# Side-chain substitutions in an antibody Fv against a bacterial ABM domain-containing protein

Target, a bacterial ABM domain-containing protein: MGTITIFARMSVEPENVPQVKPLAEEGCRAVRDQPGTLTYDWHYSDEHGTLVVLETYADSAAHIAHMQAEGHGEMMGSLMALIGSIEFYVLGEPTADHAAMLSAVPGAQFYSELANK

Starting antibody Fv: VH: QVQLQQSGAEVKKPGESLKISCKGSGYDFTLFDIGWVRQMPGKGLEWMGIINPYNSRIRYSPSFQGQVTISADKSISTAYMQWSSLKASDTAMYYCARGPSLEFFIPGSFHSNHLDIWGQGTMVTVSS VL: DIQMTQSPSTLSASVGDRVTITCRASQSISSYLAWYQQKPGKAPKLLIYQASSLQSGVPSRFSGSESGTEFTLTISSLQPDDFATYYCQQYYSKTSTFGQGTKLEIK

A model of the two together, with the target as the first chain:
């Protein structure tokens, strides 16, 4: 049983970044109340016009709890209106039901652990 | 171990009512949608509709809107399909199937989804 | 409604053959396309979702691809267990639709 890492890469036009930033800040504040959300980091590249979000969860149940948290759906709805495309990578060994839930995300790809320290 | 167990085969007469069931086990029933699919004898698959058991949101195929009622009772992990007055043309196999819910990612999404776990089917025969 | 047209309706093939089945959408559906296998008297089984993602437990000889509104299911080396009827499903819209099916027969 290991952590679950989510790596999301999204195209975001530079003119939309000012609207994305408060959503990212609200999301980062909200996860402070989620002990199973271990990392939740947002980065933007002007050069690539892309937003990268890196999330680490203690396990599948922790990521499911994060998705069910109050306000998460509203933030995701607002974010989806500001992005063009999304790449969504699931790293680790999610439970069968968690993987099945994540298969709803367009372009979700699953990677099993090859090695760690 | 994830299973959708459907109620048994039914033989009915035109005009009779019917309610068939689909019970999920081995998973959290409220994390997934339940869809219904008809297959008439010798024919292909027809998508009938889908329900989200968490919030009871239902979507029907236009061909089935007003013809059947889809419902769920999440307290017993069970979804239902119901006819108020059966017709001979309702003779078919009826499958329930589970699919991931987009409500967690894109609330109010216009998309449906794929169906990863299927029940065994309920054969409904309607004849005079 | 989004119409899904499968071809061919029936396909005869031998064990070991490479087989392709095609499904064409009446409009763009992005990658919101699934493939199912159904054997007589059995419930359908999910093979592929999101056009090309292999469902857990499905043999790697199955693959899916897309080009525009055309989607292809490929079986790289046909096995005896693969003789069945195959269906595509679009799930781009809030109301899904299936293709009419392709029956894969032994010959």
């Amino acid at each position: 049983m290991g952590t679950i890492t989510i790596f999301a890469r999204m195209s975001v036009e530079p003119e939309n970044v000012p609207q994305v930033k408060p959503l990212a800040e609200e999301g980062c504040r909200a996860v402070r109340d989620q002990p199973g959300t271990l990392t939740y980091d947002w980065h933007y590249s002007d050069e690539h016009g892309t937003l990268v979000v890196l999330e680490t969860y203690a396990d599948s149940a922790a990521h499911i709890a994060h998705m069910q948290a109050e306000g998460h759906g509203e933030m995701m709805g607002s974010l989806m209106a500001l992005i063009g495309s999304i790449e969504f990578y699931v790293l680790g060994e999610p439970t069968a039901d968690h993987a099945a839930m994540l298969s709803a995300v367009p372009g979700a790809q699953f990677y099993s652990e090859l090695a760690n320290k | 171990q994830v299973q959708l167990q459907q109620s048994g085969a039914e033989v009915k007469k035109p005009g009779e009512s019917l309610k068939i069931s689909c019970k999920g086990s081995g998973y959290d029933f409220t994390l997934f949608d339940i869809g219904w699919v008809r297959q008439m004898p010798g024919k292909g698959l027809e998508w009938m509709g889908i329900i989200n058991p968490y919030n009871s949101r239902i979507r029907y195929s236009p061909s089935f809107q007003g013809q059947v009622t889809i419902s769920a009772d999440k307290s017993i992990s069970t979804a239902y399909m119901q006819w108020s007055s059966l017709k001979a043309s309702d003779t078919a196999m009826y499958y329930c199937a589970r699919g991931p819910s987009l409500e967690f990612f894109i609330p109010g999404s216009f998309h449906s989804n794929h169906l990863d776990i299927w029940g065994q089917g309920t054969m409904v025969t309607v004849s005079s | 409604d989004i119409q899904m047209t499968q071809s061919p309706s029936t396909l005869s093939a031998s064990v070991g053959d490479r087989v392709t089945i095609t499904c064409r959408a009446s409009q763009s559906i992005s990658s919101y396309l699934a493939w199912y296998q159904q054997k007589p008297g059995k419930a359908p089984k999910l093979l592929i979702y999101q056009a090309s993602s292999l469902q857990s437990g499905v043999p790697s000889r199955f693959s899916g691809s897309e080009s525009g509104t055309e989607f292809t299911l490929t079986i790289s080396s046909l096995q005896p267990d693969d003789f069945a009827t195959y269906y595509c499903q679009q799930y781009y819209s809030k109301t899904s639709t299936f293709g009419q099916g392709t029956k894969l027969e032994i010959k």

The site is largely helical. One side includes target Ile64, Met67, Gln68 and the stretch from His72 to Met80. The other runs from Asp97 through Ala104 into a loop bearing Val105 and Pro106. The heavy chain covers most of this surface, and the light chain meets the Ser103 and Pro106 edge.

All structures and binding outcomes here are computed, and none comes from an experiment. Each variant is built on and compared with the reference, the best design up to that point. Residues are numbered sequentially along each chain, without an antibody numbering scheme.

## Heavy-chain contacts from target Asp97 to Ala104

Heavy R98I is predicted to weaken binding. Arg98, at the base of CDR-H3, forms a salt bridge with target Asp97, whereas the shorter, uncharged isoleucine makes no lasting contact. The backbone of heavy Asp28 gains a hydrogen bond to Asp97, but heavy Phe32 loses target Met101 and light Tyr49 loses target Ser103. The arginine may therefore help seat its neighbors as well as pair a charge.

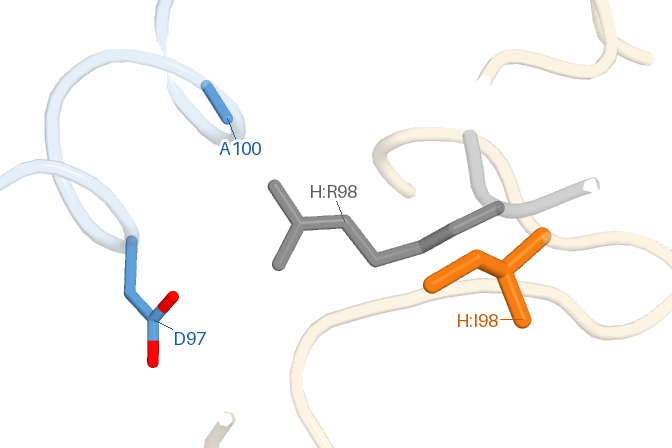
Heavy R98I beside target Asp97 and Ala100, with the old side chain in gray, the new one in orange and target residues in blue. Each close-up shows one of several predicted models, with close polar atoms joined by dashes; the text counts only contacts that most of the models share.

Heavy L102G leaves predicted binding about the same. This CDR-H3 leucine rests against target Ala104, and glycine gives up the contact, which suggests that it contributes little. The starting design remains the reference.

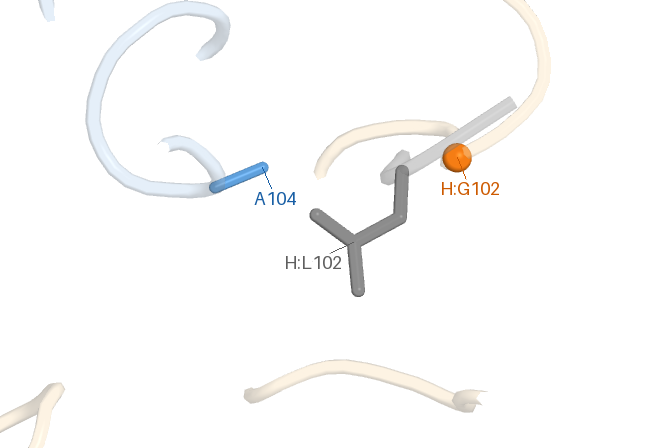
Heavy L102G near target Ala104.

Heavy D28S with heavy P100E comes out far behind in the prediction. In the reference, Asp28 of CDR-H1 only grazes target Asp97, while Pro100 of CDR-H3 lies against target Met101 and Ala104. The variant cannot be placed reliably on the target, so its contacts are unknown. Trading a rigid ring for a carboxylate on a nonpolar patch is a plausible cause, but the substitutions are not tested separately.

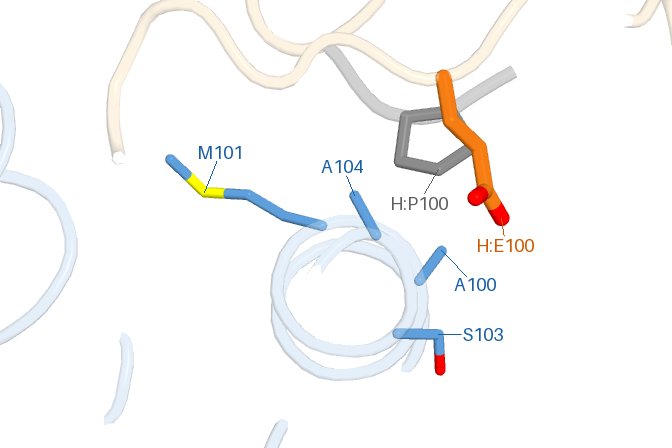
Heavy P100E with target Ala100, Met101, Ser103 and Ala104.

## The heavy loops and their light-chain neighbors

Heavy F32H with light Y32W is expected to reduce affinity. Heavy Phe32, in CDR-H1, covers target Asp97, Ala100 and Met101, which the smaller, more polar histidine only brushes. In CDR-L1, tryptophan meets target Pro106 as tyrosine does. The contacts point toward the heavy substitution, although its effect is not isolated.

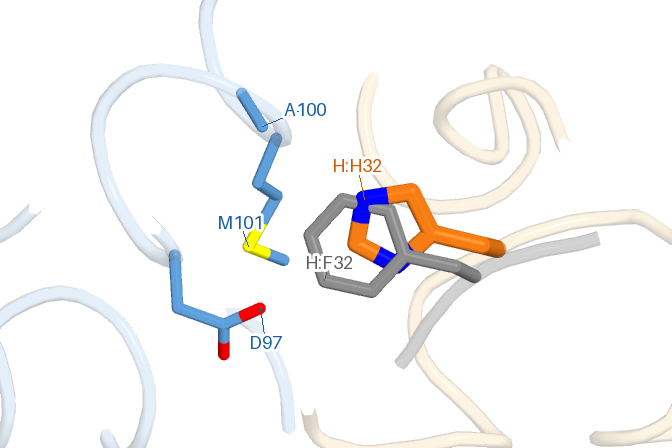
Heavy F32H facing target Asp97, Ala100 and Met101.

Heavy I106V with heavy N113F, both in CDR-H3, has no clear effect on predicted affinity. Valine, like isoleucine, just reaches target Met80, and phenylalanine turns a marginal contact with target Ala104 into a closer one. Meanwhile, heavy Leu31 loses target Ile64, and heavy Phe105 loses target Met101 and Ala104. These gains and losses may offset each other.

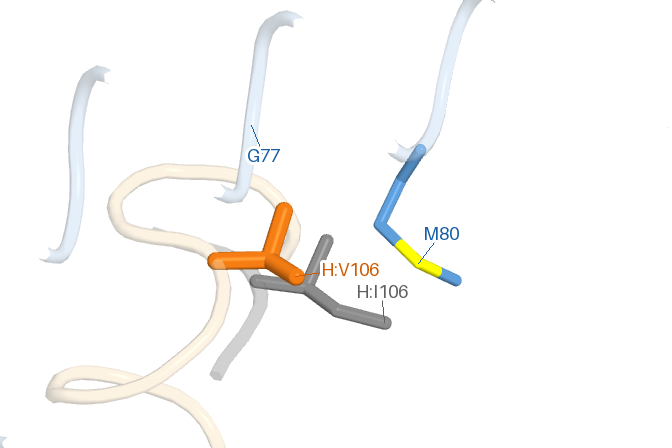
Heavy I106V near target Gly77 and Met80.

Heavy F32Y with light Y49N is predicted to destabilize the complex. Tyr32 hydrogen-bonds to target Asp97 but leaves Ala100 and Met101, and the short asparagine at framework position 49 no longer reaches target Ser103. Heavy Asp28 and Leu31 also engage Asp97, while heavy Arg98 loses its salt bridge and heavy Pro100 shifts from target Met101 and Ala104 to Ala100. Both replacements for Phe32 reduce nonpolar contact, suggesting that a plain phenyl ring suits this spot, though each comes with a light-chain change.

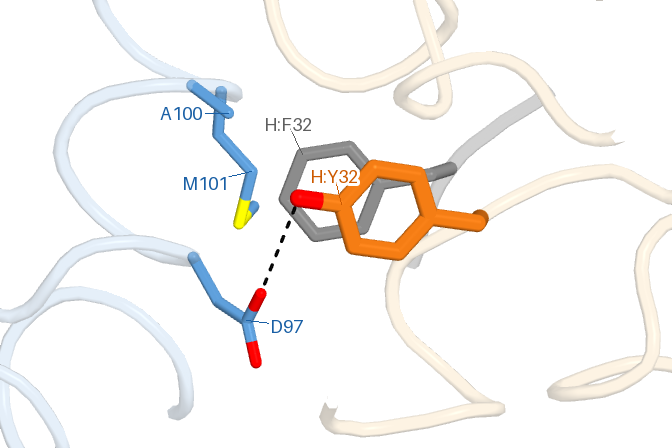
Heavy F32Y with target Asp97, Ala100 and Met101.

Predicted binding is essentially unchanged by heavy L102I with light S53W. Isoleucine keeps the leucine's contact with target Ala104. In CDR-L2, tryptophan reaches target Gln109 where serine has no steady partner, but this contact at the rim brings no evident net benefit.

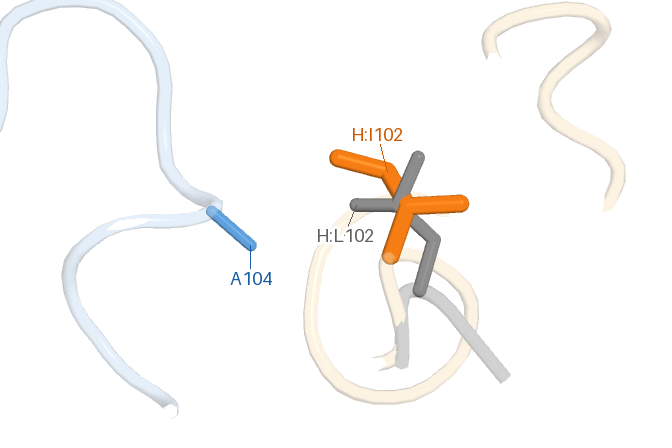
Heavy L102I beside target Ala104.

## Heavy positions 31 and 98

Heavy L31Q with heavy R98S is expected to reduce affinity sharply. In the reference, Leu31 of CDR-H1 sits against target Ile64 and Met101, and Arg98 pairs with target Asp97. The variant puts a polar amide in place of that hydrocarbon and removes the positive charge. No dependable binding arrangement emerges.

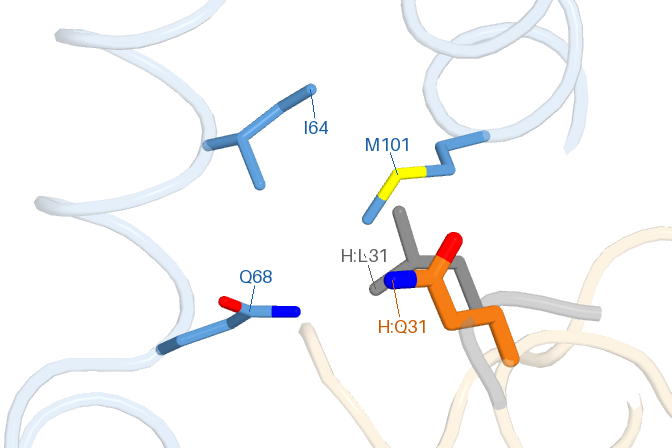
Heavy L31Q among target Ile64, Gln68 and Met101.

Heavy R98S alone also comes out behind in the prediction, though less severely. Serine cannot keep the salt bridge, and a new hydrogen bond from the heavy Asp28 backbone to target Asp97 apparently fails to compensate, as with isoleucine. The comparison implies that L31Q deepens the preceding loss, consistent with a need for a hydrophobic residue at position 31.

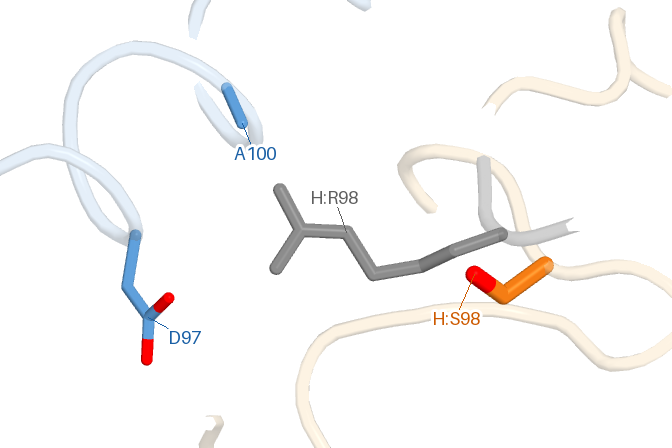
Heavy R98S near target Asp97 and Ala100.

## The edge around target Ser103 and Ala108

Light S53L neither strengthens nor weakens predicted binding appreciably. Leucine skims target Ala108, whereas serine makes no regular contact. As with tryptophan, added hydrophobic bulk seems to gain little here, and the starting design is still the reference.

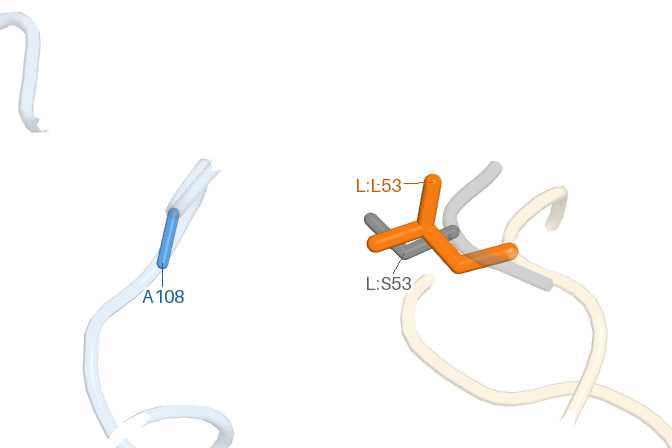
Light S53L near target Ala108.

Heavy H114R with light S53K is predicted to strengthen binding and becomes the reference. His114 of CDR-H3 touches and hydrogen-bonds to target Ser103. Arginine keeps a hydrogen bond to that residue and also bonds to its backbone, while light Lys53 bonds to the backbone of target Ala108. Long, flexible donors seem well suited to reaching exposed carbonyls at this edge, but neither substitution can be credited alone.

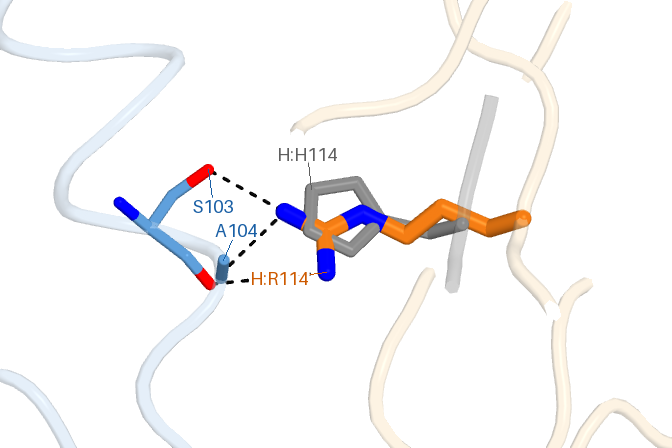
Heavy H114R beside target Ser103 and Ala104.

## The Gln68 and Gly73 side of the site and accompanying positions

Heavy Y54F with heavy L115F comes out ahead in the prediction, and both are carried into the new reference. In CDR-H2, Tyr54 makes only a glancing contact with target Gln68, whereas phenylalanine lies against it. Position 115, in CDR-H3, has no persistent target contact with either side chain. Closer packing at Gln68 or an indirect effect on the loop could account for the gain.

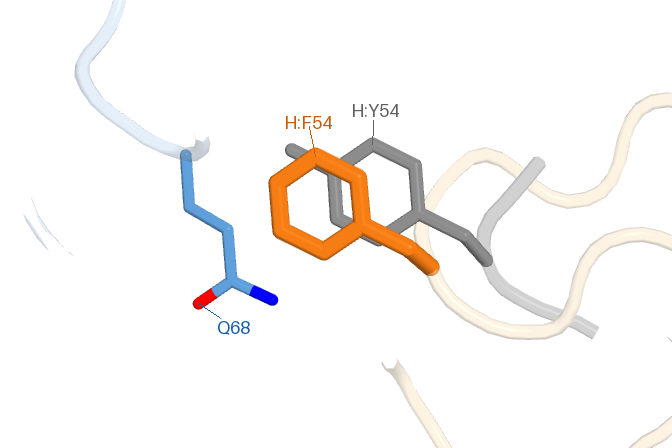
Heavy Y54F next to target Gln68.

Heavy P107K with heavy S109Y is predicted to destabilize the complex substantially. Pro107 of CDR-H3 fits against target Gly73 and Met76. Lysine keeps Gly73, adding a backbone-to-backbone hydrogen bond, and forms a salt bridge with target Glu74, but leaves Met76. Neither residue at position 109 engages the target steadily. Heavy Thr30 and Phe54 both lose target Gln68, and heavy Phe105 loses target Ala104. These wider losses suggest a disturbed loop shape that the new polar bonds cannot make up for.

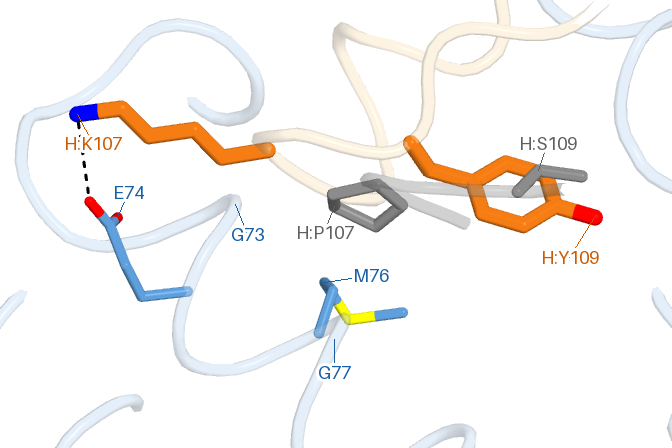
Heavy P107K and S109Y with target Gly73, Glu74, Met76 and Gly77.

Heavy T30G with light Y32R is expected to reduce affinity. Glycine removes the hydrogen bond from Thr30 of CDR-H1 to target Gln68, and heavy Phe104 also loses Gln68. Light Arg32 keeps the tyrosine's contact with target Pro106. The salt bridge from heavy Arg98 to target Asp97, absent in the current reference, returns. A looser hold on Gln68 is a likely explanation, although the light substitution may contribute.

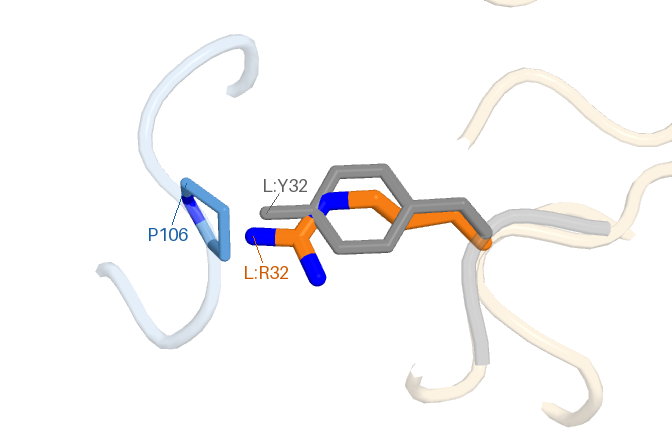
Light Y32R beside target Pro106.

Heavy F54Y with heavy R98A is predicted to weaken binding. The restored tyrosine contacts target Gln68 and hydrogen-bonds to its backbone. Arg98 only brushes target Ala100 in this reference, and alanine loses even that. Heavy Pro100 gains target Ala100 and Met101, and heavy Phe104 gains target Met67, but heavy Asp28 loses its backbone bond to target Asp97 and heavy Phe32 loses Met101. The result fits a supporting role for Arg98 beyond its salt bridge, though the tyrosine could share responsibility.

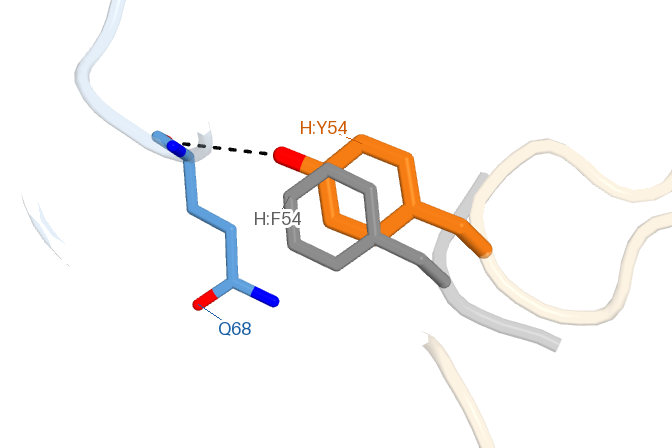
Heavy F54Y with target Gln68.

## Light CDR-L3

Light T95P is expected to enhance affinity and becomes the reference. Neither threonine nor proline holds a contact with the target. Elsewhere, heavy Asn113 gains a hydrogen bond to the backbone of target Ala104, and heavy Phe105 loses target Met101. Proline may stiffen CDR-L3 and so influence the adjacent CDR-H3, but the contacts do not establish a mechanism.

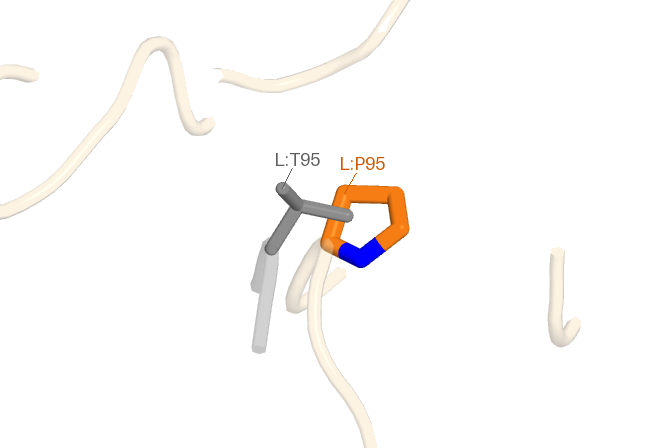
Light T95P, with no target residue close enough to be drawn.

## The interface as a whole

The best design carries heavy Y54F, H114R and L115F with light S53K and T95P. It comes out far ahead of the starting Fv in the prediction, and its interface is modelled with confidence.

Final Fv: VH: QVQLQQSGAEVKKPGESLKISCKGSGYDFTLFDIGWVRQMPGKGLEWMGIINPFNSRIRYSPSFQGQVTISADKSISTAYMQWSSLKASDTAMYYCARGPSLEFFIPGSFHSNRFDIWGQGTMVTVSS VL: DIQMTQSPSTLSASVGDRVTITCRASQSISSYLAWYQQKPGKAPKLLIYQASKLQSGVPSRFSGSESGTEFTLTISSLQPDDFATYYCQQYYSKPSTFGQGTKLEIK

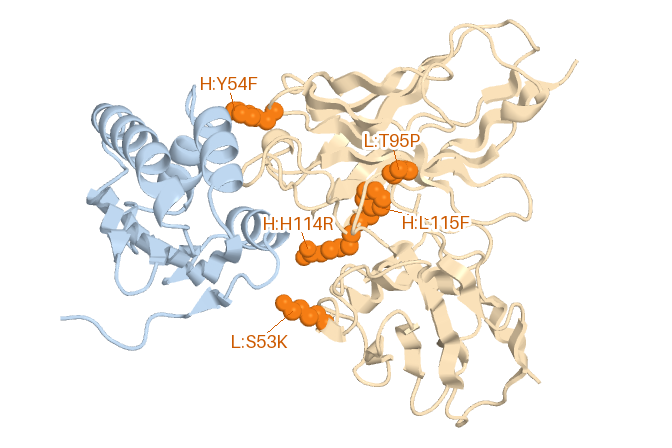
The final complex, with the target in pale blue, the binder in pale orange and side chains that differ from the start as orange spheres.

The predictions favor a nonpolar center. Heavy Leu31 and Phe32 together cover target Ile64, Ala100 and Met101. Heavy Phe104 and Phe105, whose replacement is untested, cover target Met67, Gln68, Met101, Leu102 and Val105. Prolines at heavy 100 and 107 fit against target Ala104 and the Gly73 to Gly77 stretch, respectively, and light Tyr32 meets target Pro106.

Around that center, the predictions favor hydrogen bonding from heavy Thr30 to target Gln68, with heavy Phe54 alongside, and from heavy Arg114 and Asn113 to target Ser103 and Ala104. Heavy Arg98 is worth keeping even though the final model lacks its salt bridge, since every variant replacing it falls behind. Light Pro95 appears to help indirectly. Light Lys53 and heavy Phe115 are less certain, as each arrives in a pair and neither has a steady target contact in the final model. Heavy position 102 tolerates glycine or isoleucine, and hydrophobic bulk at light 53 adds little.

On the evidence of paired substitutions, the predictions argue against more polar side chains at heavy 31 and 32, charged replacements for heavy Pro100 and Pro107, and loss of the Thr30 side chain. They also discourage adding a hydrogen bond or salt bridge at the expense of the surrounding packing.